The binder covers a mostly helical face of its target, a bAvd-like domain-containing protein, where nonpolar side chains lie among charged ones and a loop near the N-terminus borders the site. The binder is a 67-residue miniprotein that presents two helices to this surface.

Target: MGNQLKLVSNTRIYLDARALLDEILDIMPNFPRAYKFSVGAKMQDLGIGLIEDIAAAYMDKPNRLRHLIVFQTKFETLKTLMRIAGERQWIKGMGRHAHIIELMDAIGKQSTAWKNSMTAKKGVEQMPESES

Starting binder: MSERERTIRLKRLLREAYEEGTEEVQRRAESGSGPSEELLRIFREITRAYVRVIQALNEILLELERA

A model of the two together, with the target as the first chain:
């Protein structure tokens, strides 16, 4: 009965982006102080932005493609900053960086599939895969 | 319960509250209750409030690890 309302919170891309945001928030305290409020803050803003753009793409159907393009721009920047953080060993815990990479790979594939579904079959759109 | 355990529990409770709040906004958007621009604004404010409190809790956890 509640599942007749298709919530973005039930989609795999949203759940992965939420998990990614929590990972970003968990690694921030270990960033060197010189970079915490510059690089760290930017990574945090980008992580928040991904969630907001996914919600907007789901809720604001007339502008969905525009929201996904904005999402992907933020996502590419975040991937670059995350790679830098990993190279500089700011991500503590051996399994954490690998888990972050897995989340980002899944998010990237899902966002590309979602965007392609809107352009590949004109007039036919597929919503993101649901977690049930 | 240690300070560390209390702080971790607070993070979990806050995450649950965040999920409940944002799901309510999503339900309203899906049912047509209010303009989507306003609901998206509320979604963003809830998310940013969540982040600010989680940041504070994570700094406490780091301080406890350093003690």
């Amino acid at each position: 009965m509640g599942n007749q309302l298709k919530l973005v919170s039930n989609t795999r891309i949203y759940l992965d982006a939420r998990a990614l945001l929590d990972e970003i928030l968990d690694i921030m305290p270990n960033f060197p102080r010189a970079y915490k409020f510059s690089v760290g803050a930017k990574m945090q803003d980008l992580g928040i932005g991904l969630i907001e753009d996914i919600a907007a793409a789901y809720m604001d159907k007339p502008n969905r493609l525009r929201h996904l393009i904005v999402f992907q721009t933020k996502f590419e920047t975040l991937k670059t900053l995350m790679r830098i953080a990993g190279e500089r060993q700011w991500i503590k815990g051996m399994g954490r960086h690998a888990h972050i990479i897995e989340l980002m790979d899944a998010i990237g594939k899902q966002s590309t599939a979602w965007k392609n579904s809107m352009t590949a079959k004109k007039g036919v759109e597929q919503m993101p895969e649901s977690e049930s | 319960m240690s300070e560390r355990e209390r702080t971790i529990r607070l993070k979990r409770l806050l995450r649950e509250a965040y999920e409940e709040g944002t799901e309510e906004v999503q339900r309203r958007a899906e049912s047509g209750s209010g303009p989507s621009e306003e609901l998206l604004r509320i979604f963003r404010e809830i998310t940013r409030a969540y982040v600010r409190v989680i940041q504070a809790l994570n700094e406490i956890l780091l301080e406890l690890e350093r003690a």

All structures and outcomes here are computed, and no binding is measured. Each candidate makes substitutions in the binder and is compared with the baseline, the best design so far.

Problem. What does R15L/N58M, one substitution in each helix, do to the starting design?

Solution. Predicted affinity falls sharply. Binder R15 gives up its salt bridge with target D22. Binder N58 hydrogen-bonds to target D26 and the L25 backbone, whereas methionine only rests against target D26 and P29. Losing these polar anchors probably hurts, though their shares cannot be separated.

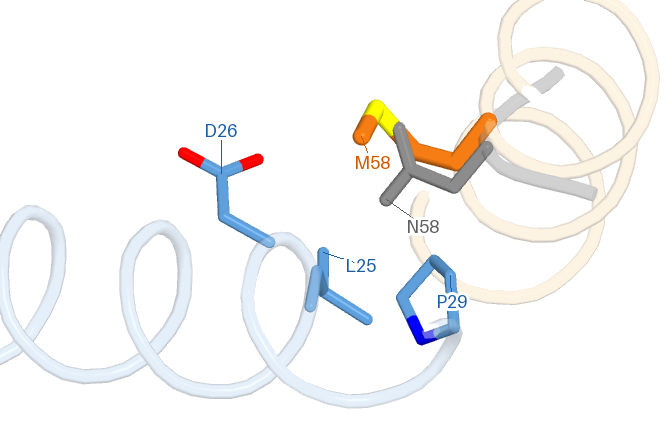
N58M beside target L25, D26 and P29, with the old side chain gray, the new one orange and target residues blue. Only one of the repeated predictions is pictured each time, with dashes for its possible hydrogen bonds; the description keeps to bonds found in a majority of the models.

Problem. How does R48Q/L62M, both in helix 2, fare?

Solution. The predicted effect is negative. Binder R48 lies against target I48 and pairs with E52, but the shorter, neutral glutamine only grazes them. Methionine keeps leucine's contact with target P29, so the missing salt bridge is the likelier cause.

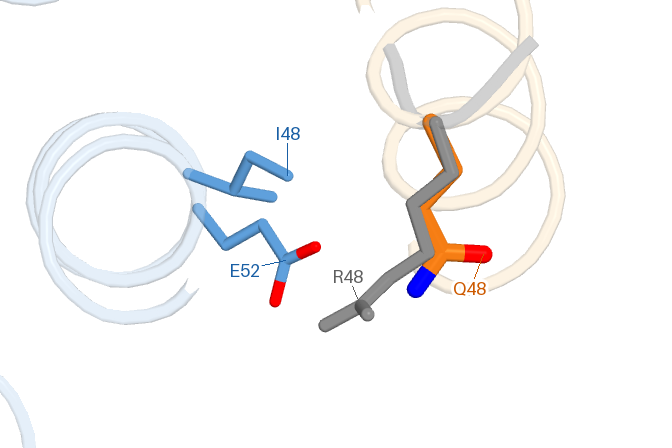
R48Q with target I48 and E52.

Problem. What follows from R44K/L62H in the same helix?

Solution. Predicted affinity rises, and this candidate becomes the baseline. Lysine lies against target E52 as arginine does, and histidine takes over leucine's contact with target P29. Elsewhere, binder F43 gains target M59 and binder Y50 gains target R18. The substituted positions keep their partners, so their contacts do not explain the gain.

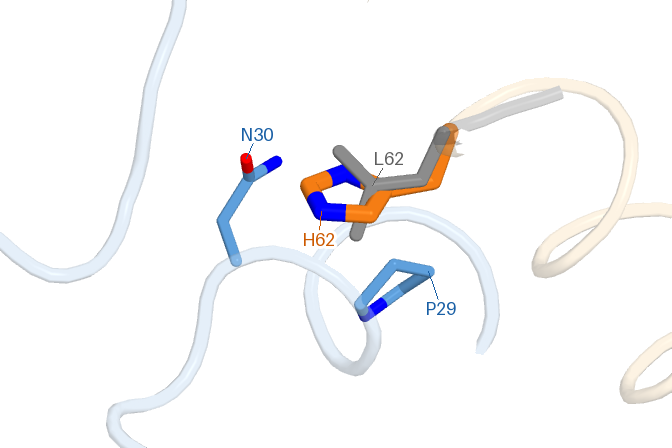
L62H with target P29 and N30.

Problem. With R44K/L62H in place, what does E19F/I54L do?

Solution. It is computed to be strongly unfavorable. Binder E19 only brushes target R18, and phenylalanine finds little more, grazing target Y14 and R18. Leucine keeps isoleucine's contact with target L25, while binder F43 loses target M59. An exposed ring or a poorly fitting leucine may be responsible, but the contacts leave this open.

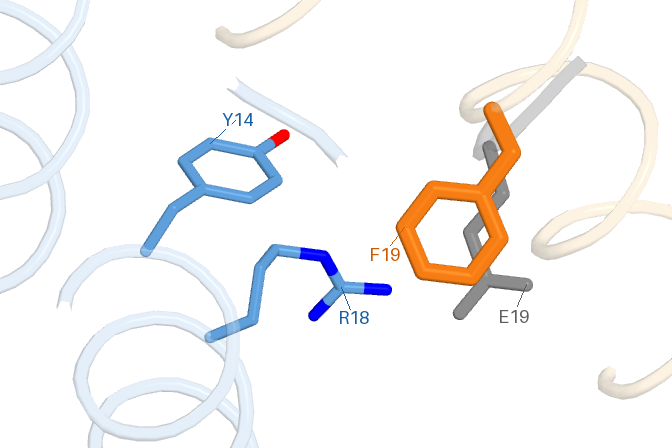
E19F with target Y14 and R18.

Problem. What happens with Y18R/E23A in helix 1?

Solution. Predicted affinity falls. Binder Y18 lies against target R18; arginine keeps that contact and pairs with target D22, but brings positive charges together. Alanine largely gives up binder E23's contact with target L7. Repulsion and lost packing plausibly outweigh the added charge pairing.

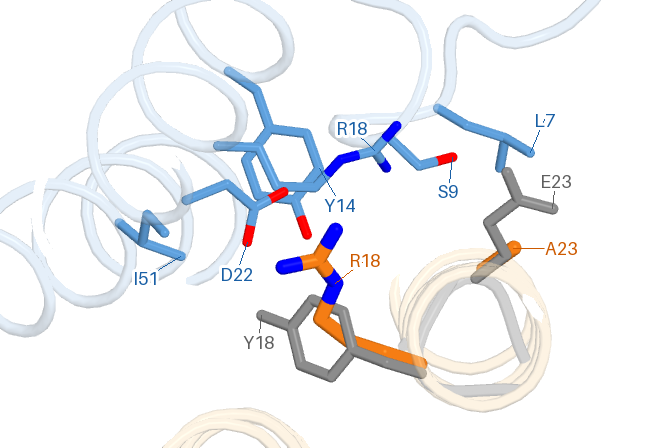
Y18R/E23A with target L7, S9, Y14, R18, D22 and I51.

Problem. How does the model respond to F43W/Y50L in helix 2?

Solution. The predicted effect is strongly negative, and no reliable bound arrangement emerges. In the baseline, binder F43 nestles among target Y14, I51, A55 and M59, while binder Y50 lies against target R18 and hydrogen-bonds to D22. Tryptophan may be too bulky, and leucine lacks the hydroxyl, but neither explanation can be checked against a dependable structure.

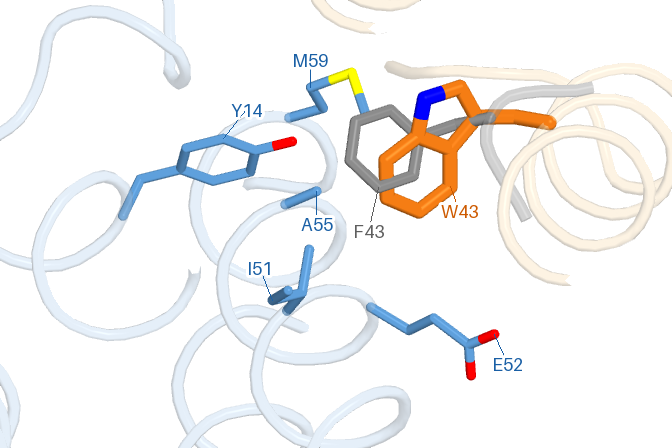
F43W with target Y14, I51, E52, A55 and M59.

Problem. What about V51L/Q55M, a turn apart in helix 2?

Solution. The pair is computed to be unfavorable. Leucine trades valine's contact with target L25 for R18, L21 and I51, keeping I48. Methionine touches target L21, Q44 and I48 but loses glutamine's hydrogen bond to Q44. The binder shifts, and its K11 and R15 lose their salt bridges with target D26 and D22. The extra packing apparently cannot repay those polar losses.

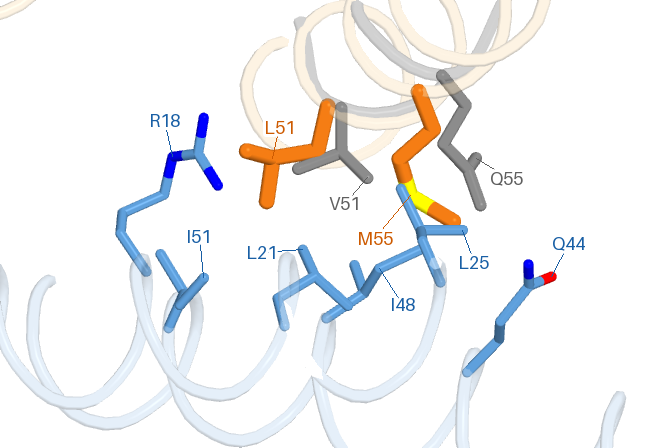
V51L/Q55M, with the old binder laid onto the new pose, beside target R18, L21, L25, Q44, I48 and I51.

Problem. Where does R15M/L39K, spanning both helices, leave the design?

Solution. Predicted affinity is essentially unchanged, and the baseline stays. Methionine loses binder R15's salt bridge with target D22 but also removes a positive charge near target R18, where binder E19 and Y50 gain polar contacts. These changes may cancel. Binder position 39 only skims target M59 with either side chain.

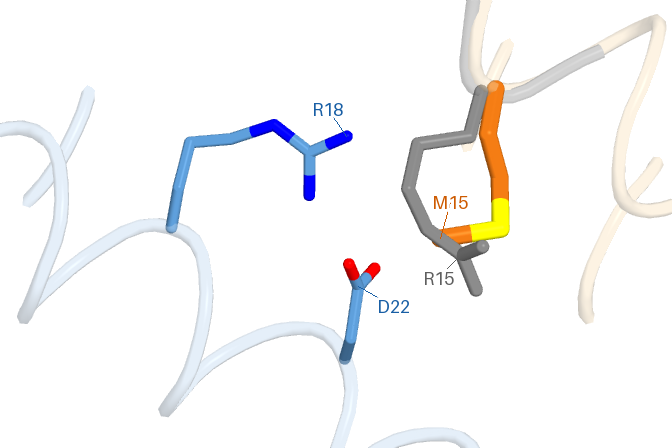
R15M with target R18 and D22.

Problem. What is the effect of R27A/Q55H, one in each helix?

Solution. Predicted affinity drops. Alanine loses binder R27's contact with target L7. Histidine only brushes target M28 and Q44, without glutamine's hydrogen bond to Q44. That bond also disappears with Q55M, which suggests it matters, though neither candidate isolates it.

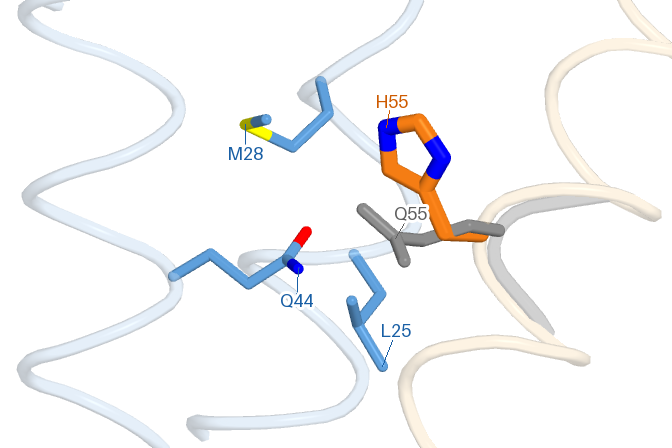
Q55H with target L25, M28 and Q44.

Problem. How does E30Y/N58Q, again across the two helices, compare?

Solution. It is computed to be highly unfavorable. Binder position 30 moves its contact from target Y58 to L5. Glutamine keeps asparagine's hydrogen bond to target D26 but loses the one to the L25 backbone, as methionine does. Asparagine's shorter reach may be what suits this spot, although E30Y could contribute too.

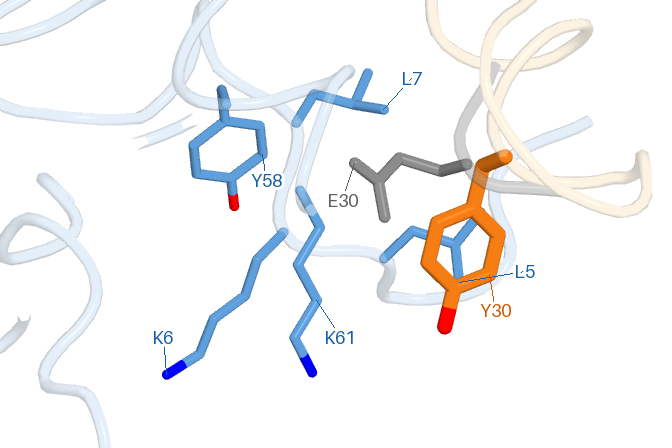
E30Y with target L5, K6, L7, Y58 and K61.

Problem. What comes of the charge reversals E23K/R48E?

Solution. Predicted affinity falls steeply. Lysine loosens binder position 23's contact with target L7. Glutamate replaces binder R48's salt bridge with a like charge beside target E52 and loses the contact with target I48. The setback exceeds that of the R48Q candidate, consistent with repulsion adding to lost attraction.

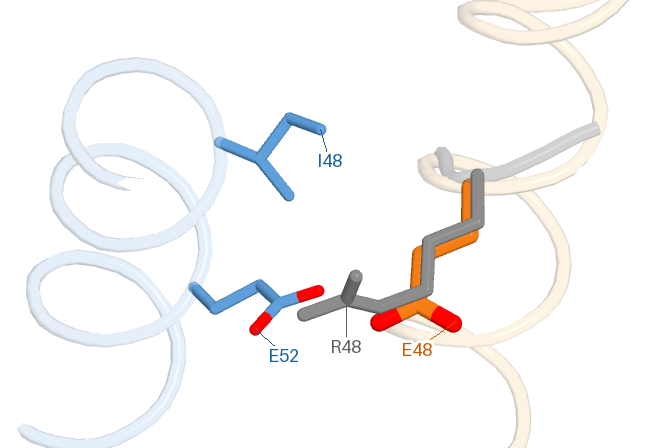
R48E with target I48 and E52.

Problem. What does R15L do when paired with E59A in helix 2?

Solution. The predicted effect is strongly negative. Leucine rests on target R18 without arginine's salt bridge to D22, and alanine loses binder E59's salt bridge to target K36, gaining nothing. Since the R15M candidate tolerates losing the D22 pairing, leucine itself or the vacancy at binder position 59 seems the likelier problem.

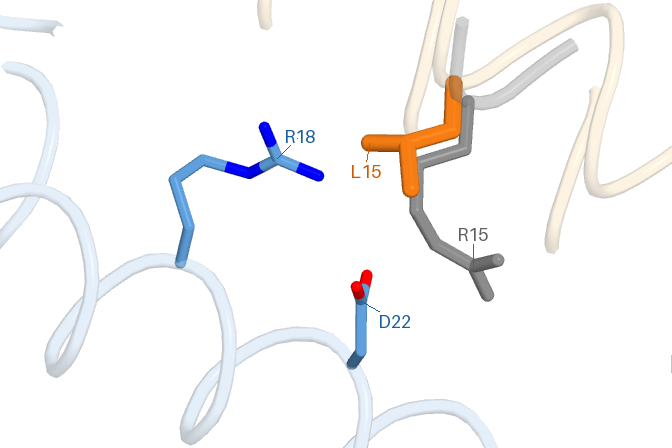
R15L with target R18 and D22.

Problem. How do the helix 1 neighbors Q26I/R27Y perform?

Solution. The predicted effect is about neutral, so neither is kept. Isoleucine retains glutamine's contact with target V8 and adds Y14 and M59, while tyrosine takes arginine's place against target L7. Binder Y50 loses target R18. This edge seems to accept other sizable side chains without rewarding them.

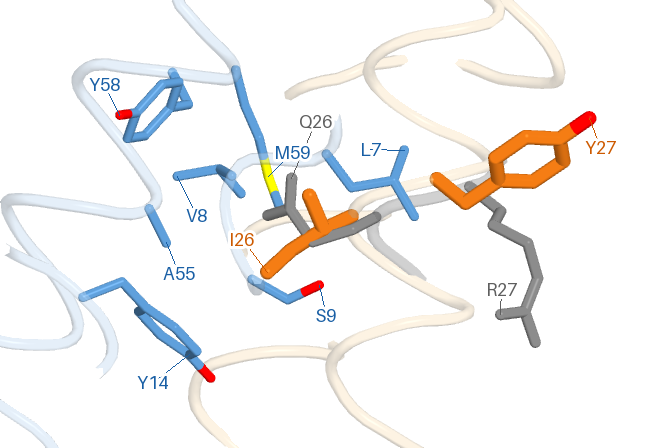
Q26I/R27Y with target L7, V8, S9, Y14, A55, Y58 and M59.

Problem. What results from A29Y/I54V, one substitution per helix?

Solution. The pair is computed to be favorable and joins the baseline. Binder A29 touches only target M59; tyrosine lies against both Y58 and M59 and hydrogen-bonds to the Y58 backbone. Valine preserves isoleucine's contact with target L25. The tyrosine's added reach is the more visible explanation, though valine may also help.

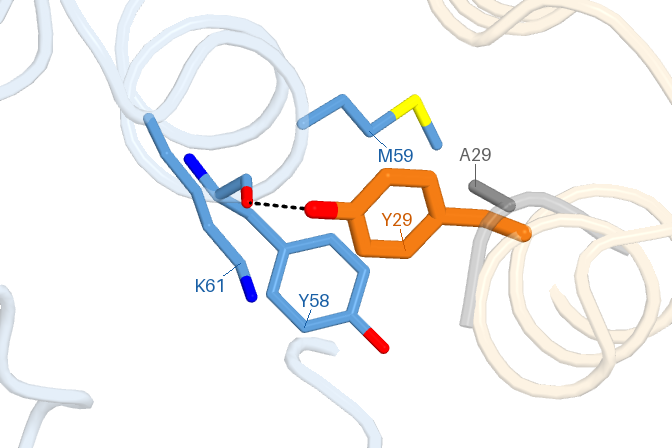
A29Y with target Y58, M59 and K61.

Problem. On this baseline, what does E30L/V54L do?

Solution. Predicted affinity declines. Binder E30 here touches target L5 and Y58 and hydrogen-bonds to Y58, whereas leucine only grazes the area. Binder position 54 still meets target L25, but both candidates with leucine there lose ground, hinting that valine's or isoleucine's shape fits better.

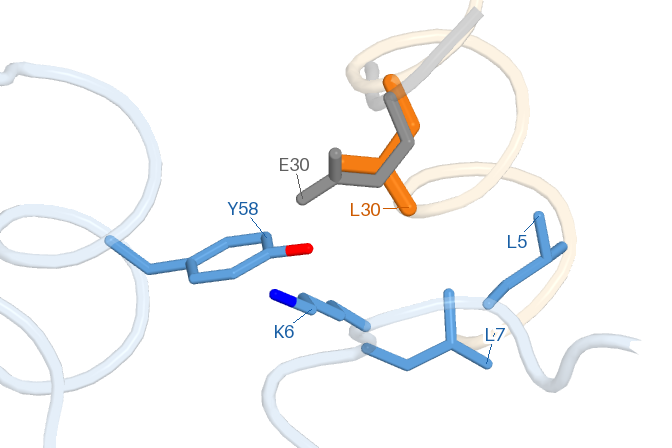
E30L with target L5, K6, L7 and Y58.

Problem. What about V51Y/E59L in helix 2?

Solution. Predicted affinity holds roughly steady, and the baseline stands. Tyrosine keeps valine's contacts with target L25 and I48, adds L21 and R18, and hydrogen-bonds to R18. Leucine exchanges the salt bridge to target K36 for packing against P29 and F37. Binder K11 loses target D26, and binder Q26 and E30 lose packing against target Y58, so gains and losses may balance.

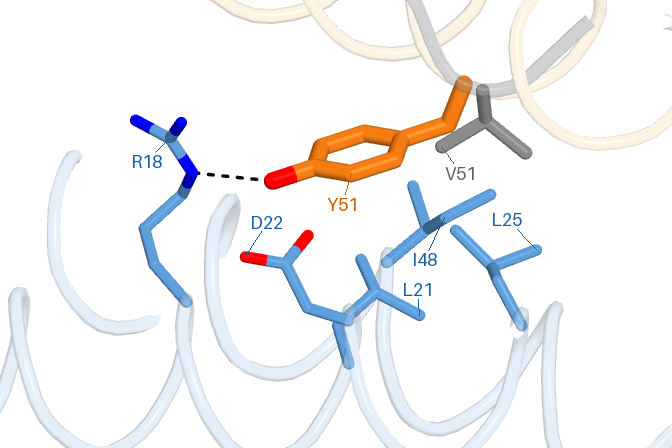
V51Y with target R18, L21, D22, L25 and I48.

The best design carries A29Y/R44K/I54V/L62H. Its modelled interface is confident, and its predicted affinity is far above the starting design's.

Final binder: MSERERTIRLKRLLREAYEEGTEEVQRRYESGSGPSEELLRIFKEITRAYVRVVQALNEILHELERA

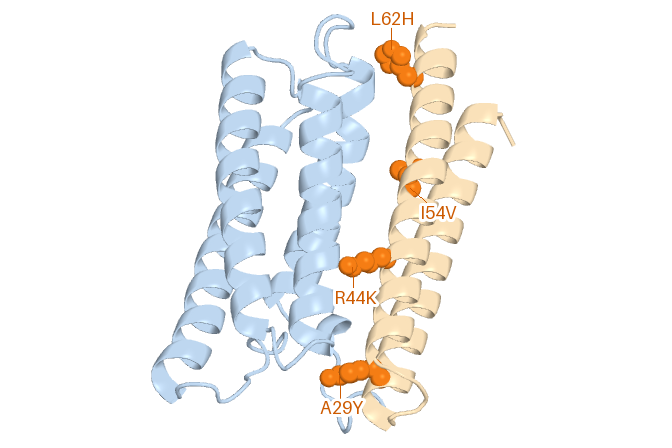
The final complex, with the target pale blue, the binder pale orange and side chains that differ from the start as orange spheres.

What does this target want? Because substitutions come in pairs, preferences at single positions remain inferences. The predictions favor a nonpolar center: binder L40 and F43 on the patch around target A55, and V51 and a β-branched residue at binder position 54 against target L25. They favor aromatic rings at binder positions 18 and 50 beside target R18, and a tyrosine at 29 that reaches target Y58 and M59. Near the target's N-terminal loop, they favor keeping binder E23 and E30, with sizable side chains at 26 and 27.

Around that center, the predictions favor well-matched polar groups: binder R48 for target E52, binder Q55 for target Q44, and binder N58 for target D26 and the L25 backbone. Binder position 59 seems to need a partner, whether through charge or packing, and binder K44 and H62 are favored as a pair. The predictions disfavor an acid facing target E52, leucine at binder positions 15 and 54, F43W/Y50L, and added packing that comes at the price of established hydrogen bonds and shifts the binder.